# A nanobody against methylmalonyl-CoA epimerase

Target, a bacterial methylmalonyl-CoA epimerase: MDWKDWQVHHIGIVVEDIDEAKKTYEEVFGLEVVNVFDVEAFSAKVAFLPVKNTYIELVQPTNPEDGLGKFLKRGGGMHHICYEVEDIDAAMEELKKKNVRSVTGEPQHTPCFEKVLFLHPKDTGNVLIEVVEKATCKLPGAKY

Starting nanobody: EVQLVESGGGLVQAGGSLRLSCVASGITIEKRLMAWYRQPPGNERDWVATIYKEETNYADSVKGRFTVSRDNAKNTLYLQMNSLEPEDTATYYCWDFNNMIWGQGTLVTVSS

The site consists mainly of target loops around E40–F42, D66–G67 and V103–P111, with F118 nearby. The binder meets it with all three CDRs and part of its framework. Numbering is sequential along each chain and follows no antibody scheme. All structures and outcomes here are computed predictions, untested by experiment.

Each variant is compared with the parent sequence, the best design so far, which stays in place unless a replacement is noted. Substitutions come in groups, so their individual effects can only be inferred.

## CDR3 and the neighboring loops

According to the structural model, T56I, N98R and M100F together greatly decrease binding. In CDR3, N98 hydrogen-bonds to target S43 and the A41 and G67 backbones, while M100 rests against target V103 and F118. The variant has no reliable pose, perhaps because arginine is too long to replace asparagine. T56, in CDR2, has no lasting contact to lose.

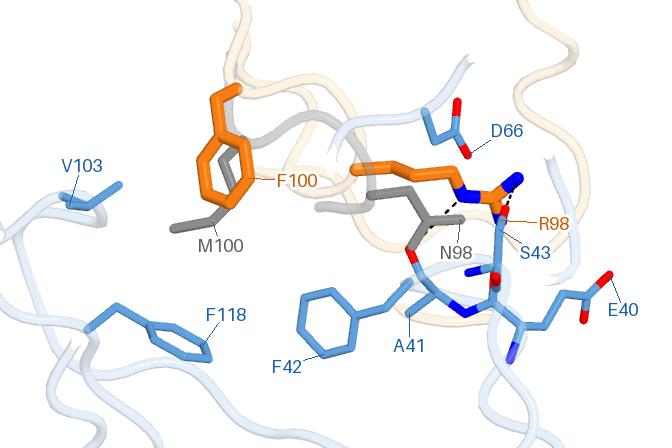
N98R and M100F near target A41, S43, V103 and F118, with old side chains gray, new ones orange and the target blue. Each close-up shows one of several predicted models, with close polar atoms joined by dashes; the text counts only contacts that most of the models share.

The variant with L33K, W95M and M100F is likely a far looser binder than the parent. L33 in CDR1 touches target A41 and F42, and W95 covers target V103, T104 and Q108. Adding charge to one nonpolar contact and removing a broad ring from another may explain why no dependable pose emerges.

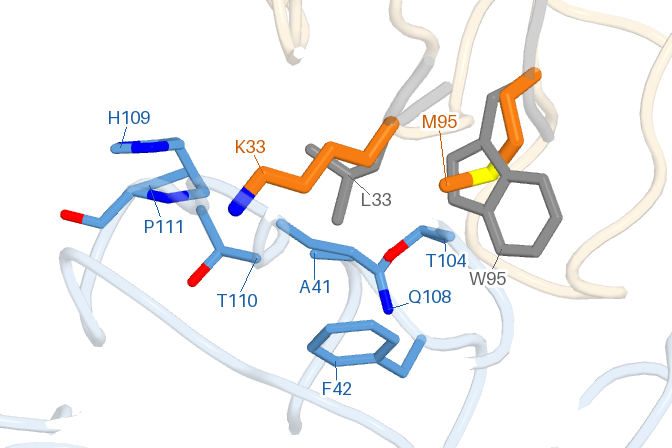
L33K and W95M overlaid on the parent pose, near target F42, T104 and Q108.

## CDR1 and CDR2

After R32Y, Y52M and E55D, predicted binding is sharply reduced. Tyrosine cannot reproduce the salt bridge from R32 to target D66. Methionine lacks both the ring that Y52 sets against target A41 and P111 and the hydroxyl suited to bonding with the A41 backbone. E55 only grazes target P111, so it seems a less likely cause.

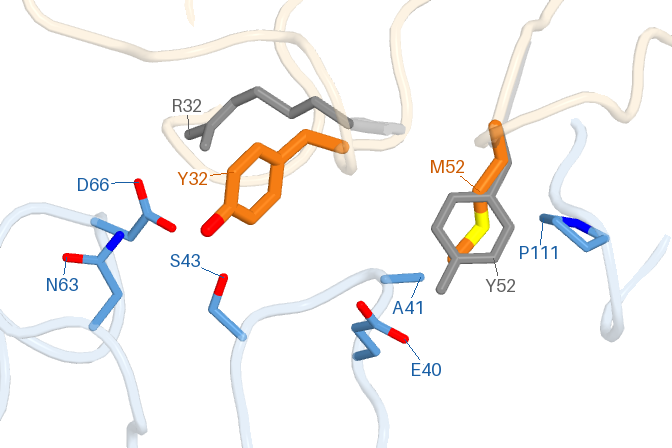
Y52M and R32Y overlaid on the parent pose, near target A41, D66 and P111.

The model indicates that I29L, T50Y and N57R increase binding. In CDR2, T50 hydrogen-bonds to the backbone of target H109, whereas Y50 lies across H109, T110 and P111. This broader contact plausibly outweighs the lost bond, since aromatic rings pack well against histidine and proline. R57 merely brushes target H109 and E114, and position 29 has no steady contact before or after. Elsewhere, L33 leaves target A41 and M100 leaves target V103. This variant becomes the parent sequence.

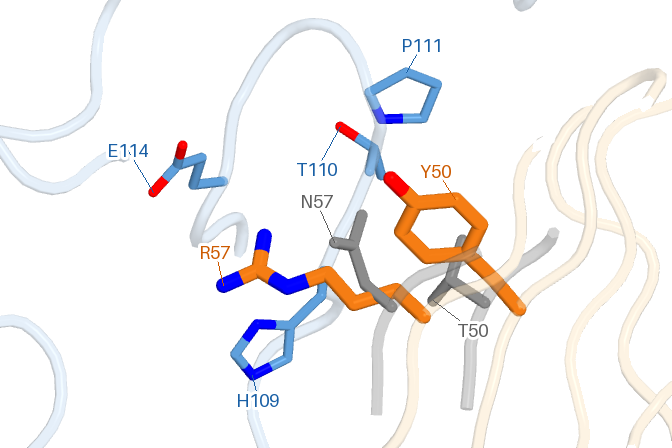
T50Y and N57R beside target H109, T110, P111 and E114.

Combining I27Y, R32V and N99K probably gives a much looser binder. Valine removes the charge that pairs with target D66, and lysine replaces the short CDR3 amide that bonds to the target G67 backbone. Either could account for the loss of a credible pose. I27 in CDR1 makes no persistent contact.

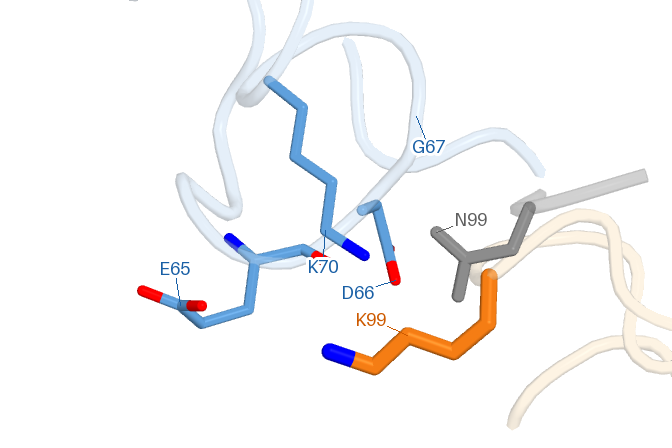
N99K overlaid on the parent pose, near target D66, G67 and K70.

With Y50W, Y52W and R57Q, predicted binding falls steeply. Both CDR2 tyrosines touch target P111, and Y52 also bonds to the target A41 backbone. Two larger indole rings may crowd this shared surface, while R57 has little contact to give up.

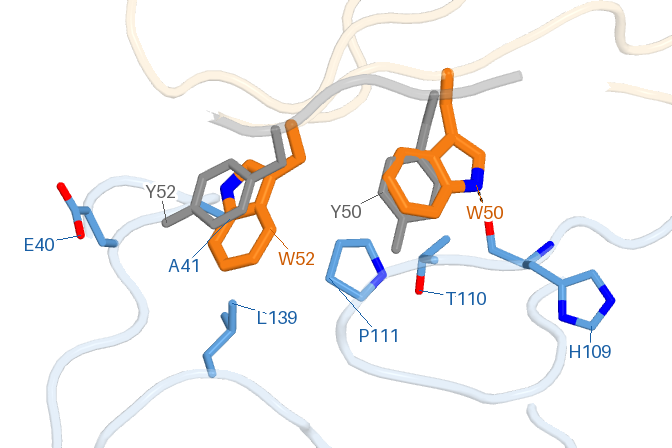
Y52W and Y50W near target A41, H109 and P111.

## The surface between target F42 and P111

In the model, T28D, L33Y and Y50T greatly decrease binding. L33 now sits against target F42, T110 and P111, where tyrosine may be too bulky, and threonine withdraws the neighboring Y50 ring. T28 in CDR1 has no stable contact with the target.

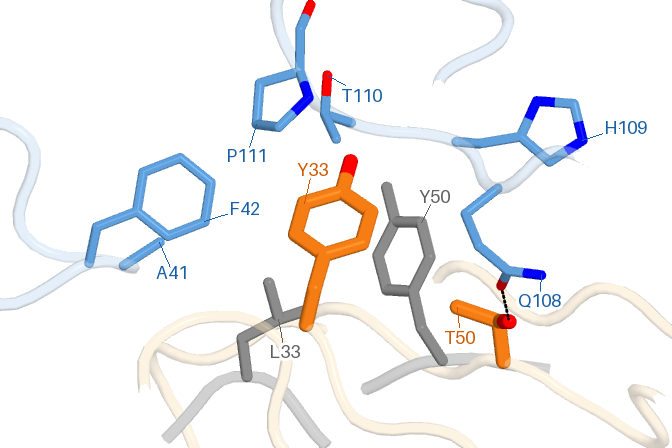
L33Y and Y50T near target F42, H109, T110 and P111.

The variant carrying L33I, Y50T and R57Q is also expected to bind far more loosely. Isoleucine keeps the size of leucine but branches nearer the backbone, which may spoil the fit against target F42. The starting design adopts a pose with T50 and without R57, so those changes alone do not readily explain why this variant finds none.

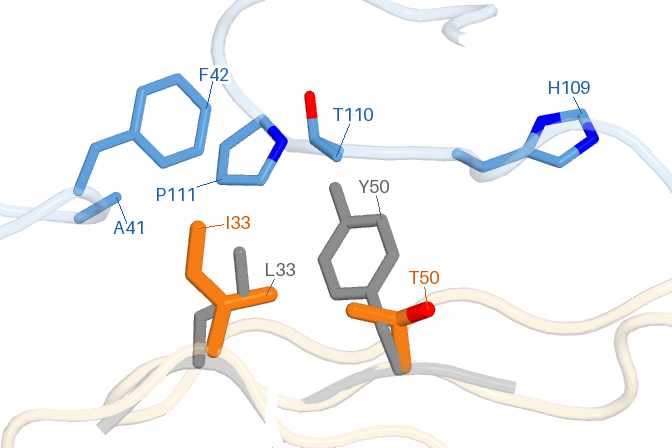
L33I and Y50T overlaid on the parent pose, near target F42, H109 and P111.

Following E30D, E55D and F97Y, predicted binding is improved. In CDR3, F97 contacts target F42, Q108, T110 and F118. Y97 gives up F118 but gains H109, including a hydrogen bond to its backbone. A hydroxyl that adds a polar anchor while preserving the ring is the likeliest explanation, as neither D30 nor D55 holds a steady contact. The gain comes despite W95 losing its hydrogen bond to target Q108. All three substitutions pass into the new parent sequence.

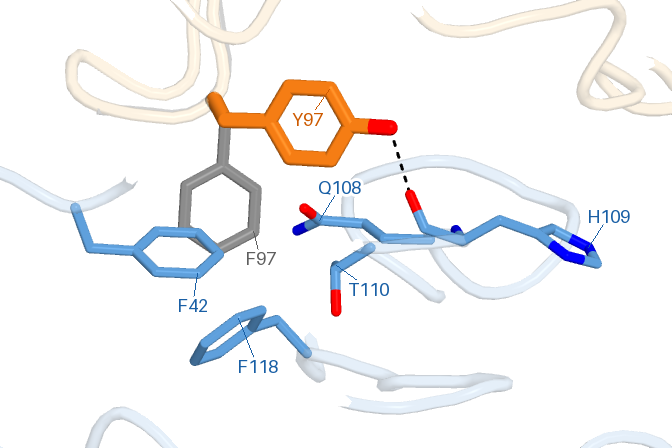
F97Y among target F42, Q108, H109, T110 and F118.

The model predicts that Y97I, N98Y and M100I greatly decrease binding. Isoleucine at 97 offers neither ring nor hydroxyl to target H109. Tyrosine may overfill the space N98 occupies beside target F42 and D66, and a branched residue at 100 may reach target F118 less easily.

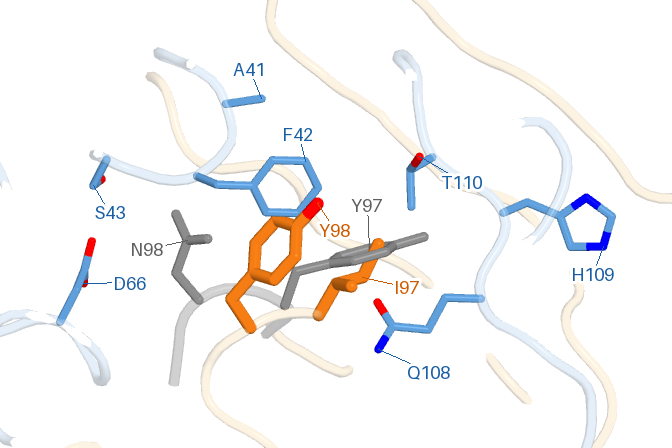
N98Y and Y97I overlaid on the parent pose, near target F42, D66 and H109.

## The acidic rim and the adjoining core

A binder with Y50T, K53R and N99Y is likely much looser than the parent. Arginine retains the charge that pairs K53 in CDR2 with target E40, though its shape differs. Losing the Y50 ring and placing a bulky residue where N99 meets target D66 and G67 seem more probable causes.

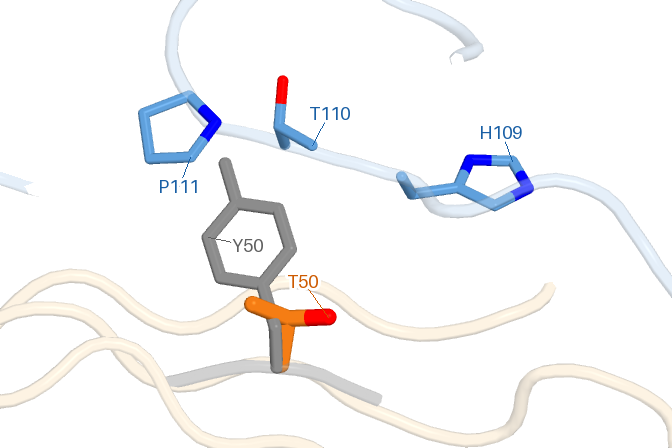
Y50T overlaid on the parent pose, beside target H109, T110 and P111.

After R32Q, L33F and N98V, computed binding is strongly reduced. Glutamine cannot form the salt bridge to target D66, and valine has no amide to offer the target A41 backbone. Phenylalanine may also crowd the space L33 fills between target F42 and P111.

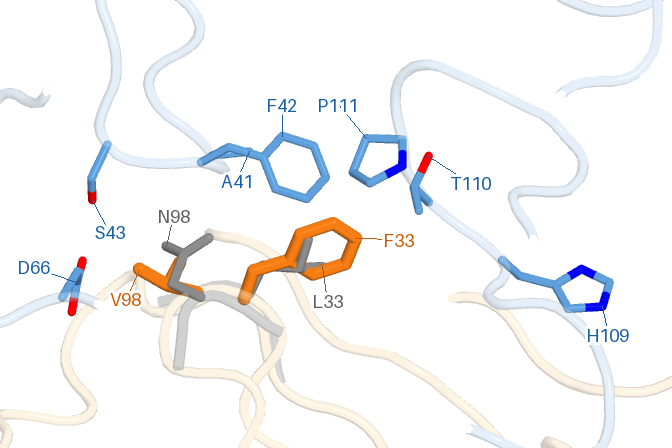
N98V and L33F overlaid on the parent pose, near target A41, F42, D66 and P111.

According to the model, R32K, L33P and N98R cause a large drop in binding. Lysine preserves the charge facing target D66, but proline could distort CDR1 and shortens the reach toward target F42. Arginine again displaces the compact N98, and no trustworthy pose results.

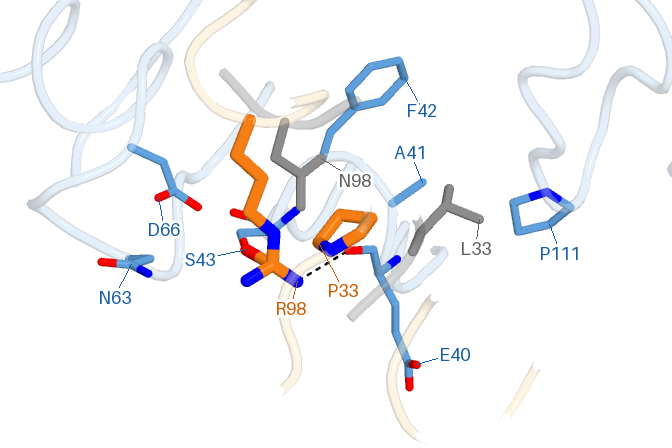
N98R and L33P near target A41, F42, D66 and P111.

The variant with L33I, K53N and W95R probably binds far more loosely. Besides reshaping position 33, it removes the salt bridge to target E40 and puts a flexible cation where W95 covers target V103, T104 and Q108. Any of these could unsettle the complex.

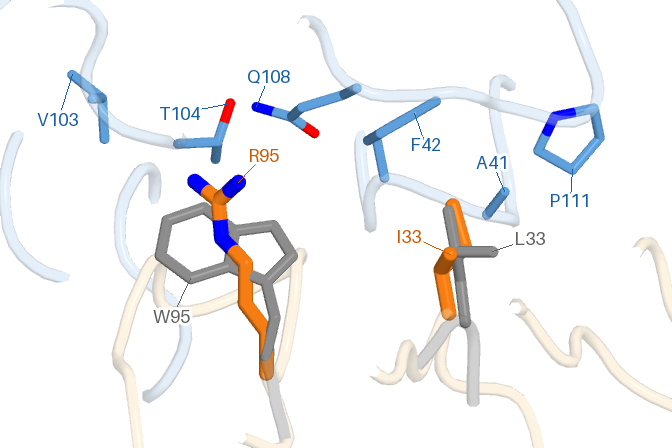
W95R and L33I overlaid on the parent pose, near target F42, V103, T104 and Q108.

With Y52R, K53S and W95Y, predicted binding is greatly reduced. CDR2 loses both its ring against target A41 and its charge opposite target E40. Tyrosine keeps position 95 aromatic, but may cover less of the surface around target V103.

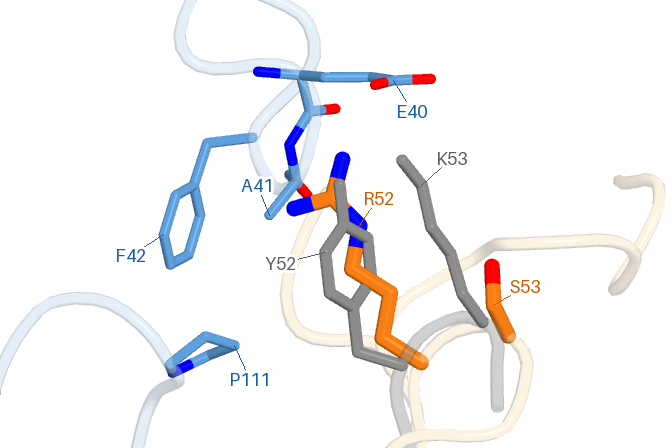
Y52R and K53S overlaid on the parent pose, near target E40, A41 and P111.

## What the target asks of a binder

The best design carries I29L, E30D, T50Y, E55D, N57R and F97Y. It is predicted to bind far better than the starting nanobody, with moderate confidence in its interface.

Final sequence: EVQLVESGGGLVQAGGSLRLSCVASGITLDKRLMAWYRQPPGNERDWVAYIYKEDTRYADSVKGRFTVSRDNAKNTLYLQMNSLEPEDTATYYCWDYNNMIWGQGTLVTVSS

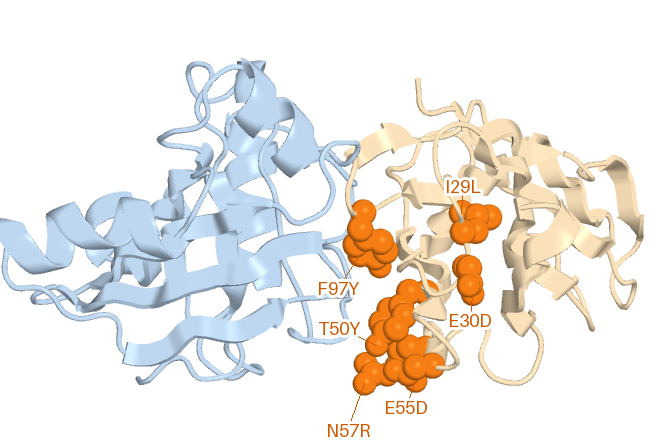
The final complex, with the target pale blue, the binder pale orange and side chains that differ from the start as orange spheres.

The predictions favor tyrosines at binder positions 50, 52 and 97, lining target H109–P111 and A41–F42, with 52 and 97 also bonding to the target backbone. They favor leucine at 33, tryptophan at 95 and methionine at 100 for packing, compact asparagines at 98 and 99 beside target D66 and G67, and positive charges at 32 and 53 opposite target D66 and E40. Framework residues Y37, E44, R45, W47 and W102 extend the interface, but none is varied here.

The predictions argue against adding bulk at 33, 98 or 99, replacing the interface rings, or removing the salt bridges. These cautions rest on grouped substitutions, so no single residue is shown to be indispensable.